Designing a helical minibinder against an NlpC/P60 domain-containing protein

A phenylalanine on one of the target's strands was the landmark of this site. Around it lay isoleucine, cysteine and leucine side chains, a threonine-bearing strand, the N-terminal segment and a scattering of charges. The target was an NlpC/P60 domain-containing protein, and the binder was a helical miniprotein of 63 residues. All structures here were predicted, and every outcome was computed from those models rather than measured.

Target sequence: MHRACTEFFGIEYNPKGWDCVDLTLAVQRKLFGRGFSVPEDRTQARRQQLNLFRQNLVHTSNPTTGDVALMRDTGRSRADHIGTVFIIGGELCILHTTERTDTLFTRARLLSDLGITLEDYYTWRS

Starting binder: MNYIKDLVEKILDGELNKKEAKKEAKKTYKKVVKKKKKSKKEKKEYKFEFFEQMSFILEYVYN

Computed backbone of the complex, before any changes:
């Protein structure tokens, strides 16, 4: 278990301040040292951070701790749900937040119980 | 107060045995769900996921 991720457990989902993008950006910055600039405006900060992710992430078929999972939530036309991968006891888990669960990790093989489809994994370009 | 963080840290720090941890998880769930502004259906889904996560943590730490 990655002890540092306990800081995020149970934080309530909030579409105005703590959605899946907010969580993932915070996890990647605080635990993995990525996304180093934070502008004062949340909307601009999110766009800048996501652009950095897009420029520095590549698809992987063998995800590991610190990688990014791209998912499709129930009824969405695009895969716009994201989370951070953690390998725990050999199990692939996703630390993410949803309106239904707030912030927690979910074993990837159980995402379908939440109506969420795993689309792709991305790892950071070396 | 972040009841979930506090519980998980106690488990990771070895302050609870498996039986105690299960009991504390039930207490923690009751404290957390009282604060939720969720429908009956949404609370049922939350309950399932809360205890699925706790079951996994307990299995990882104590097995």
């Amino acid at each position: 278990m990655h002890r540092a991720c306990t800081e995020f457990f149970g934080i309530e989902y909030n579409p105005k301040g703590w959605d899946c993008v907010d969580l993932t950006l915070a996890v990647q910055r605080k635990l993995f040292g990525r996304g180093f600039s934070v502008p004062e405006d949340r909307t601009q900060a999110r766009r800048q951070q996501l652009n950095l992710f897009r420029q520095n992430l590549v698809h992987t078929s063998n995800p590991t701790t610190g990688d990014v999972a791209l998912m499709r939530d129930t009824g969405r036309s695009r895969a716009d749900h994201i989370g951070t991968v953690f390998i725990i006891g050999g199990e692939l888990c996703i630390l993410h937040t949803t309106e239904r669960t707030d912030t927690l990790f979910t074993r990837a093989r159980l995402l379908s119980d939440l109506g969420i489809t795993l689309e792709d994994y991305y790892t950071w370009r070396s | 107060m972040n009841y979930i963080k506090d519980l998980v840290e106690k488990i990771l720090d070895g302050e609870l045995n498996k039986k105690e941890a299960k009991k504390e998880a039930k207490k923690t769930y009751k404290k957390v769900v009282k604060k939720k502004k969720k429908s009956k259906k949404e609370k049922k889904e939350y309950k399932f996921e809360f205890f699925e996560q706790m079951s996994f943590i307990l299995e990882y730490v104590y097995n």

In the starting model, the binder's first helix lay against the target's N-terminal segment, while its third helix crossed the landmark, Phe105. Each step made one or more substitutions in the parent sequence, meaning the best design up to that point, and was judged against it.

Step 1. Binder Phe48, in the third helix, was changed to Lys, and this was predicted to stabilize the complex greatly. Both side chains only grazed target Asp113, but a positive charge plausibly suited that acidic neighbor better than an aromatic ring did, and later models showed a salt bridge there. Binder Glu45 also gained a salt bridge to target Arg100, and binder Glu9 settled against target Arg3, so some of the benefit may have been indirect. Lys48 was carried forward.

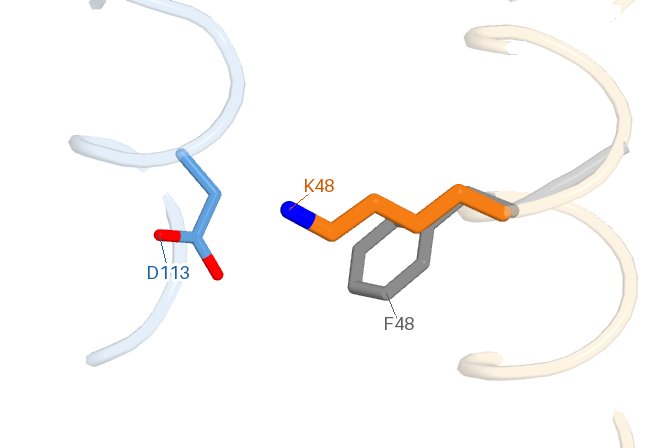
Binder Phe48 to Lys beside target Asp113, with the old side chain in gray, the new one in orange and target residues in blue. These views use one predicted model apiece and draw its polar contacts as dashes; the discussion ignores those that don't recur across predictions.

Step 2. Changing binder Glu52 to Trp was predicted to destabilize the complex severely. The glutamate had only brushed target Arg107 and Leu110 in the parent, although it had formed a salt bridge with Arg107 in the starting model. The Trp variant could not be placed reliably on the target, so there were no new contacts to read. The bulky ring may simply not have fitted.

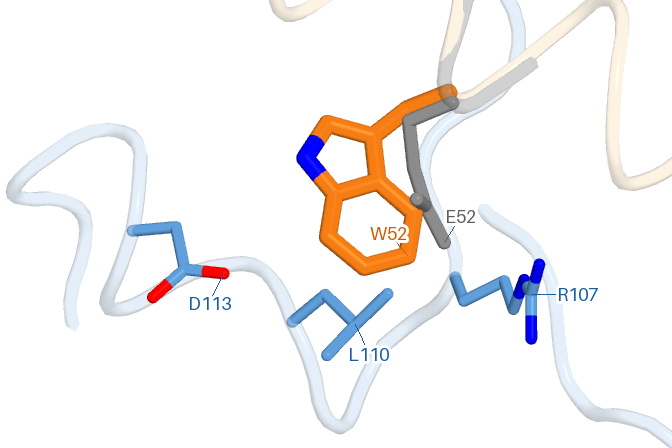
Binder Glu52 to Trp, with target Arg107, Leu110 and Asp113.

Step 3. Binder Phe56 to Trp gave a large predicted destabilization. Phe56 had rested on a largely hydrophobic strand surface made of target Ile88, Glu91, Cys93, Phe105 and Arg107. Trp reached target Met1 but left Glu91 and Phe105, and neighboring binder Ile57 came off Phe105 too. The larger ring probably could not sit as snugly.

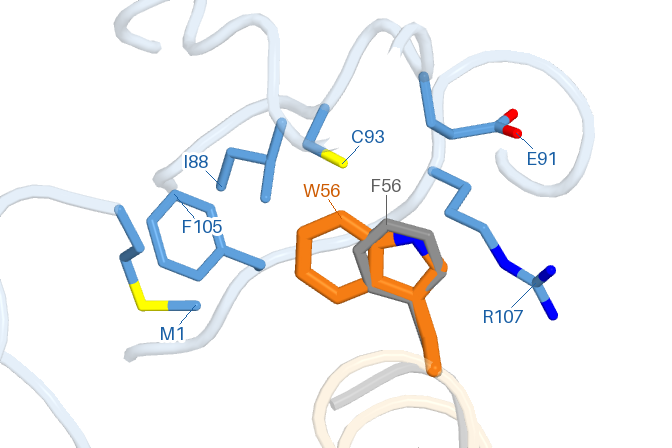
Binder Phe56 to Trp among target Met1, Ile88, Glu91, Cys93, Phe105 and Arg107.

Step 4. Binder Asn2 to His, Glu9 to Arg and Phe56 to Met were made together, and were predicted to leave the complex far less stable. In the parent, Asn2 had hydrogen-bonded to the backbone of target Phe9, Glu9 had touched target Arg3 and hydrogen-bonded to Thr6, and Phe56 had covered the strand surface. No trustworthy bound model emerged. An arginine facing target Arg3 could have been repelled, but the blame could not be assigned to any one substitution.

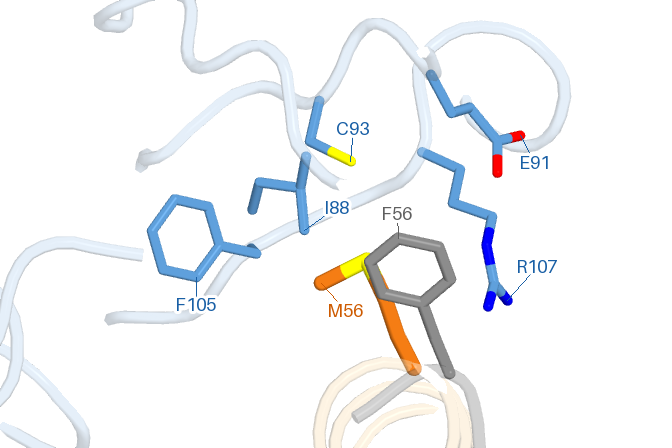
Binder Phe56 to Met, with target Ile88, Glu91, Cys93, Phe105 and Arg107.

Step 5. With binder Leu12 changed to Glu in the first helix, the complex was predicted to be strongly destabilized. Leucine had lain against target Met1 and Arg3. Glutamate stayed by Arg3 and hydrogen-bonded to target His2, but gave up Met1, as did binder Ile57 and Tyr60. A charge here apparently broke up a small nonpolar cluster around the target's first residue, and the new hydrogen bond did not compensate.

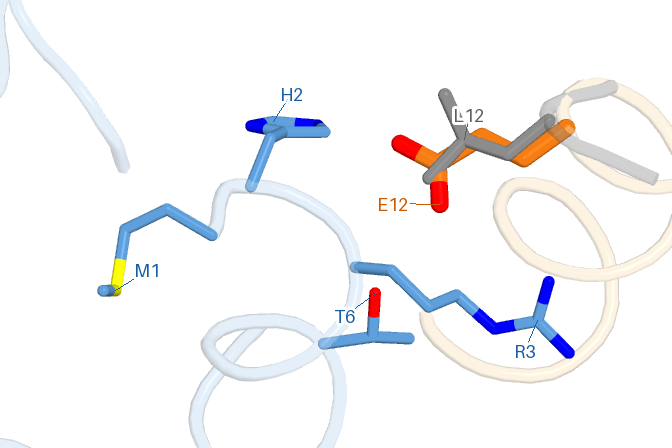
Binder Leu12 to Glu, with target Met1, His2, Arg3 and Thr6.

Step 6. Binder Gln53 to Tyr left the predicted stability essentially unchanged. Glutamine had contacted target Leu104 and Phe105 and hydrogen-bonded to the Phe105 backbone. Tyrosine gave up that bond and Leu104, stayed on Phe105, and reached target Phe9 and His2, hydrogen-bonding to the latter. Elsewhere, binder Lys38 gained a salt bridge to target Asp102 while binder Glu45 lost its own to Arg100, and binder Phe56 slipped off Phe105. Gains and losses seemed to cancel, and the parent was retained.

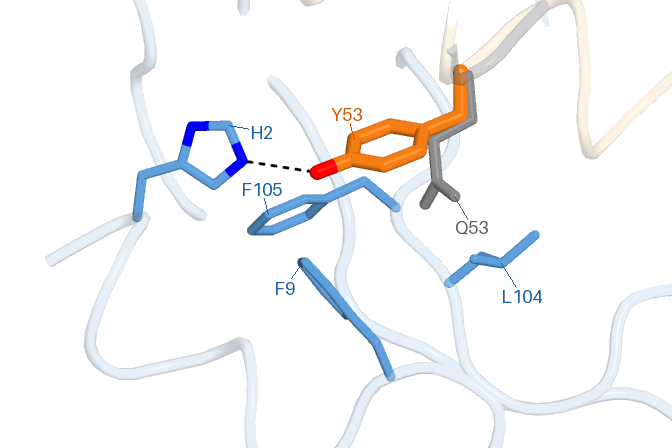
Binder Gln53 to Tyr, with target His2, Phe9, Leu104 and Phe105.

Step 7. The combination of binder Glu9 to Trp, Glu49 to Leu and Gln53 to Tyr was predicted to destabilize the complex. Trp9 kept the contacts with target Arg3 and Thr6, Leu49 stayed on target Thr101 and Leu114, and Tyr53 again traded the backbone bond for one to target His2. Binder Val8 lost target Phe9, and binder Glu42 came close to the like-charged target Glu99. Since Tyr53 alone had been neutral, suspicion fell on the other substitutions or on the combination.

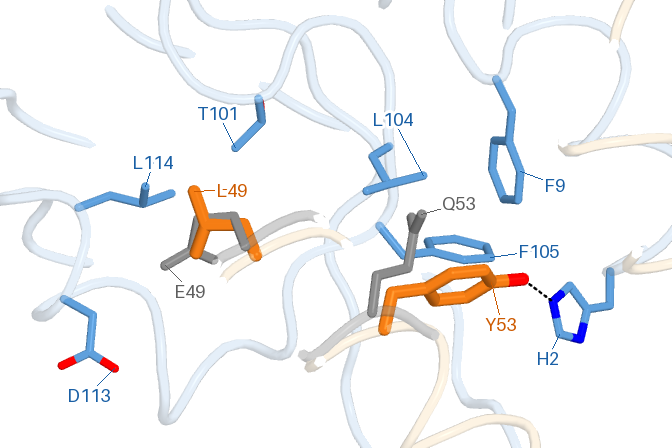
Binder Gln53 to Tyr and Glu49 to Leu, with target His2, Phe9, Thr101, Leu104, Phe105, Asp113 and Leu114.

Step 8. On its own, binder Glu9 to Leu was also predicted to destabilize the complex. Leucine could not make glutamate's hydrogen bond to target Thr6, and it scarcely reached either Thr6 or Arg3. This polar spot seemed to prefer an acceptor, with a negative charge that complemented the nearby arginine.

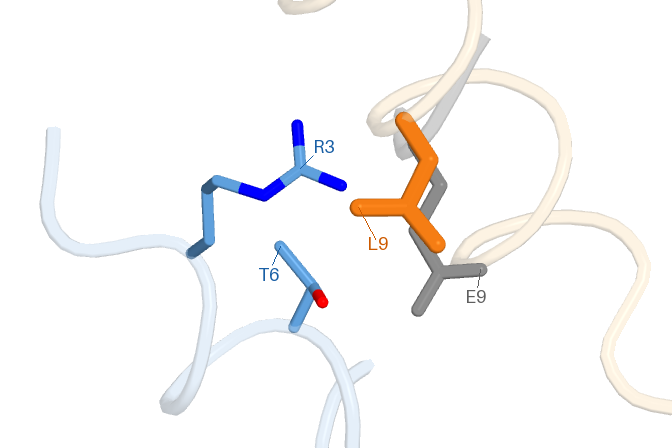
Binder Glu9 to Leu, with target Arg3 and Thr6.

Step 9. Replacing binder Glu49 with Phe was predicted to stabilize the complex. The ring kept the contacts with target Thr101 and Leu114 and extended to Asp113, although binder Ile57 lost touch with target Met1. The likely advantages were better cover for the threonine and leucine, and the removal of a negative charge near Asp113. Phe49 joined Lys48 in the parent sequence.

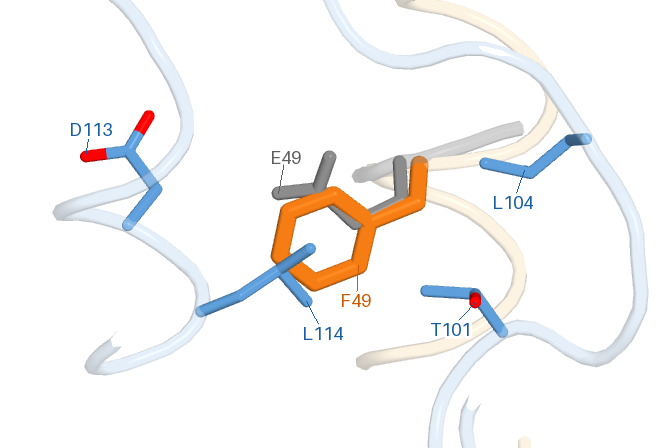
Binder Glu49 to Phe, with target Thr101, Leu104, Asp113 and Leu114.

Step 10. Binder Gln53 to Arg was predicted to destabilize the complex heavily. Arginine still lay on target Leu104 and Phe105, but it stretched toward Thr101 and hydrogen-bonded to that backbone instead of the Phe105 backbone. Tyr had lost the original bond without a net penalty, so that loss was unlikely to be the whole story. More probably, a long charged side chain was ill suited to these hydrophobic surroundings.

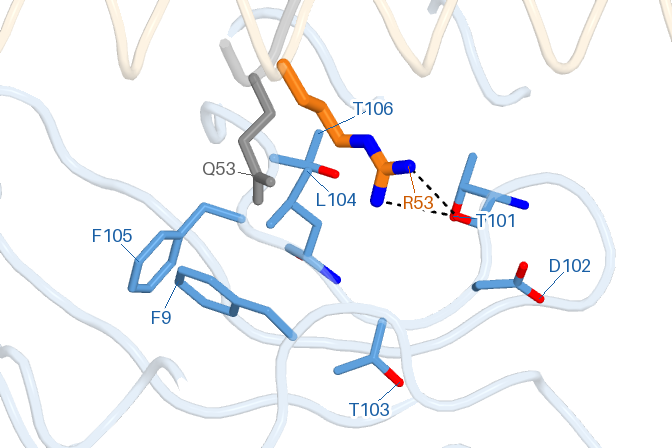
Binder Gln53 to Arg, with target Phe9 and the strand from Thr101 to Thr106.

Step 11. Binder Phe56 to Trp was tried again, now alongside Phe49, and once more the predicted destabilization was large. This time the ring kept target Ile88, Glu91 and Arg107 but lost Cys93 and Phe105. Getting the same result in two backgrounds strengthened the inference that Trp was too bulky to seat properly here.

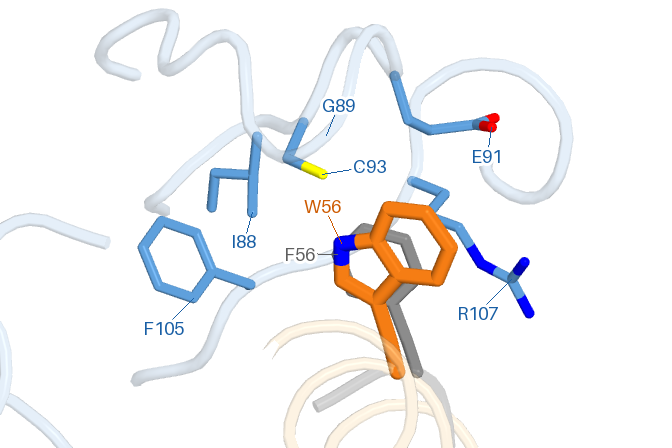
Binder Phe56 to Trp, with target Ile88, Gly89, Glu91, Cys93, Phe105 and Arg107.

Step 12. Changing binder Lys38 to Asn, in the loop before the third helix, was predicted to destabilize the complex sharply. Lysine had hydrogen-bonded to the backbone of target Glu99, whereas asparagine made no lasting contact. The shorter, neutral side chain presumably lacked both the reach and the attraction to the acidic stretch around target Glu99 and Asp102.

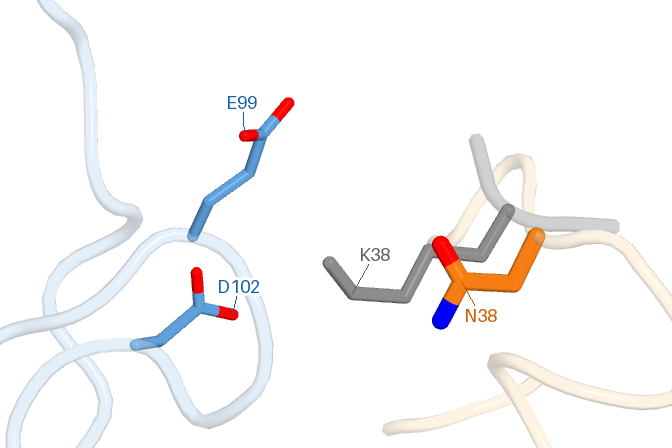
Binder Lys38 to Asn, with target Glu99 and Asp102.

Step 13. Binder Gln53 to His, Phe56 to Ile and Tyr60 to Asp, made together, were predicted to stabilize the complex. His53 preserved glutamine's contacts, including the bond to the target Phe105 backbone, and added target Phe9. Ile56 covered the same strand surface as Phe, apart from target Glu91. Asp60 kept the backbone bond to target Met1 and the packing on Met1 and Ile88, losing Gly89. Binder Ser55 also gained a hydrogen bond to target Arg107, and binder Phe49 reached target Thr106. More compact side chains may have let the helix settle better, but none was tested alone. All three were carried forward.

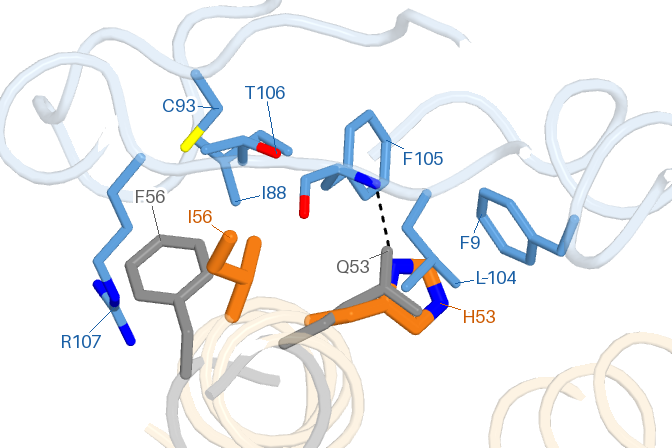
Binder Phe56 to Ile and Gln53 to His, with target Phe9, Ile88, Cys93, Leu104, Phe105, Thr106 and Arg107.

Step 14. Binder Ile57 to His made no appreciable difference to predicted stability. Isoleucine had touched target Met1 and Phe9. Histidine kept Phe9, exchanged Met1 for Phe105, and hydrogen-bonded to target His2. Binder Glu9 gained a salt bridge to target Arg3, but binder Asp60 lost its bond to Met1. It looked like an even trade, and Ile57 stayed.

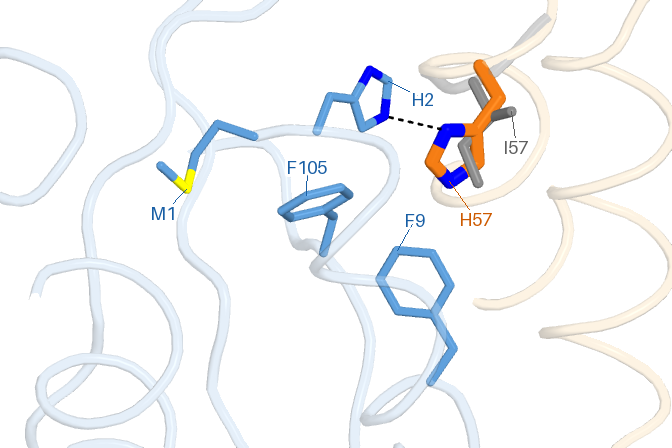
Binder Ile57 to His, with target Met1, His2, Phe9 and Phe105.

Step 15. Binder Phe49 to Lys was predicted neither to stabilize nor to destabilize the complex. Lysine lost target Thr106 but still lay along Thr101 and Leu114, while forming a salt bridge with Asp113 and a hydrogen bond to the Leu110 backbone. Binder Glu45 and Glu52 lost their salt bridges. An aromatic ring was evidently not essential: Phe and Lys both offered nonpolar surface without the original negative charge. Phe49 remained.

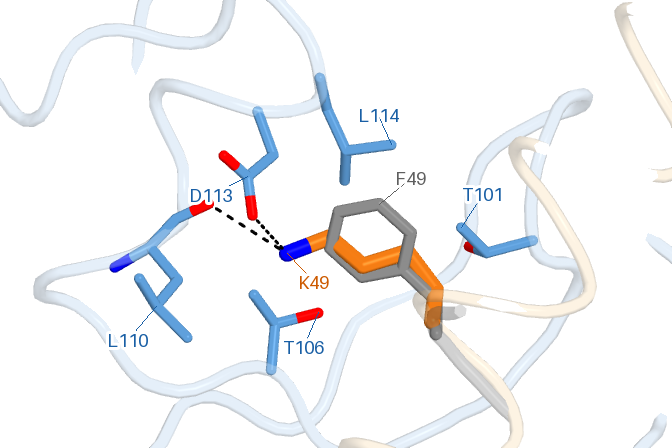
Binder Phe49 to Lys, with target Thr101, Thr106, Leu110, Asp113 and Leu114.

Step 16. After binder Lys5 was changed to Met, predicted stability stayed about level. Both side chains rested on target Thr6 and Glu7, suggesting that the long carbon chain mattered more than the charge. A new backbone hydrogen bond between binder Leu12 and target Arg3 brought no evident gain, and Lys5 was kept.

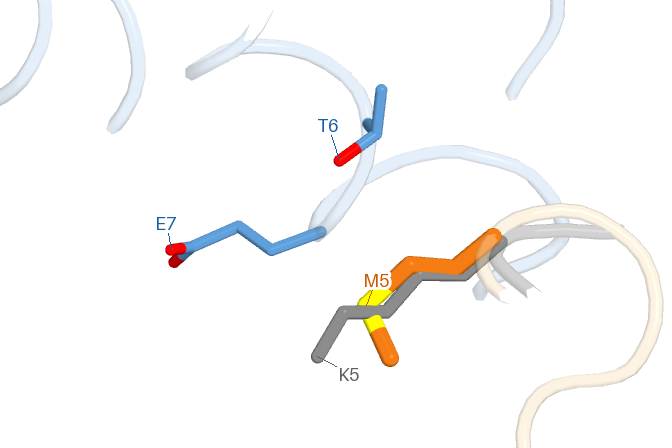
Binder Lys5 to Met, with target Thr6 and Glu7.

Step 17. Binder Tyr46 to Phe, Glu52 to Arg and Ile57 to Val together had a neutral predicted effect on the complex. Phe46 still touched target Thr101, and Val57 kept target Met1 but lost Phe9. Arg52 stayed on target Leu110 and switched salt-bridge partners from Arg107 to Asp113, while binder Lys48 lost its bridge to that aspartate. The charges seemed merely to have been reshuffled, though opposing effects could have been hidden. The parent was retained.

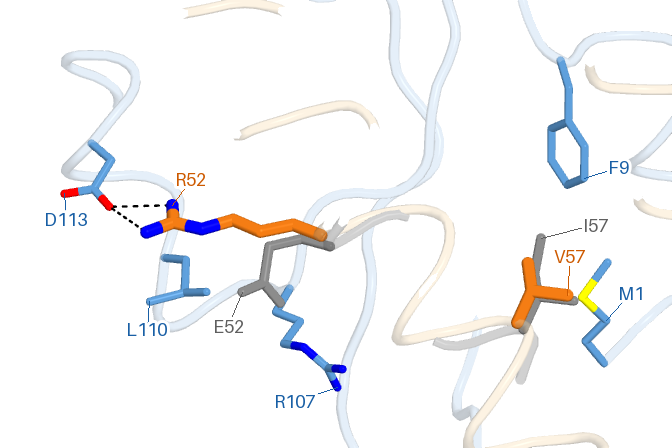
Binder Glu52 to Arg and Ile57 to Val, with target Met1, Phe9, Arg107, Leu110 and Asp113.

The best design overall was the one from step 13, carrying Phe48 to Lys, Glu49 to Phe, Gln53 to His, Phe56 to Ile and Tyr60 to Asp. Its interface was modelled with confidence, and it was predicted to form a far more stable complex than the starting binder.

Final binder: MNYIKDLVEKILDGELNKKEAKKEAKKTYKKVVKKKKKSKKEKKEYKKFFFEHMSIILEDVYN

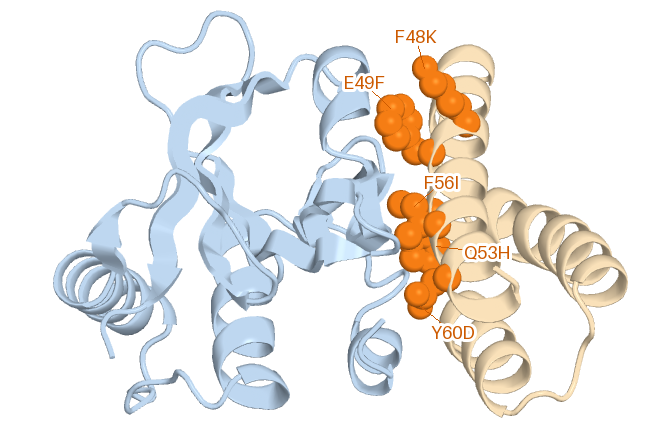
The whole final complex, with the target in pale blue, the binder in pale orange and the side chains that differ from the start as orange spheres.

The predictions favored a binder whose third helix covered the hydrophobic surface around target Phe105 with moderately sized side chains. At binder position 56 that meant Phe or, together with His53 and Asp60, Ile. Position 53 suited an uncharged polar residue that could both pack and hydrogen-bond, such as Gln, His or Tyr. Position 49 did well with Phe or Lys lying across target Thr101 and Leu114.

Around that core, the models favored Lys at binder position 48 near target Asp113, Lys at 38 reaching the target's Glu99 loop, Glu at 9 beside target Arg3 and Thr6, and Leu at 12 against target Met1. Binder positions 5 and 57 were more forgiving. The predictions argued against Trp at binder positions 52 and 56, Arg at 53, Glu at 12, Leu at 9, and a short neutral side chain in place of Lys38.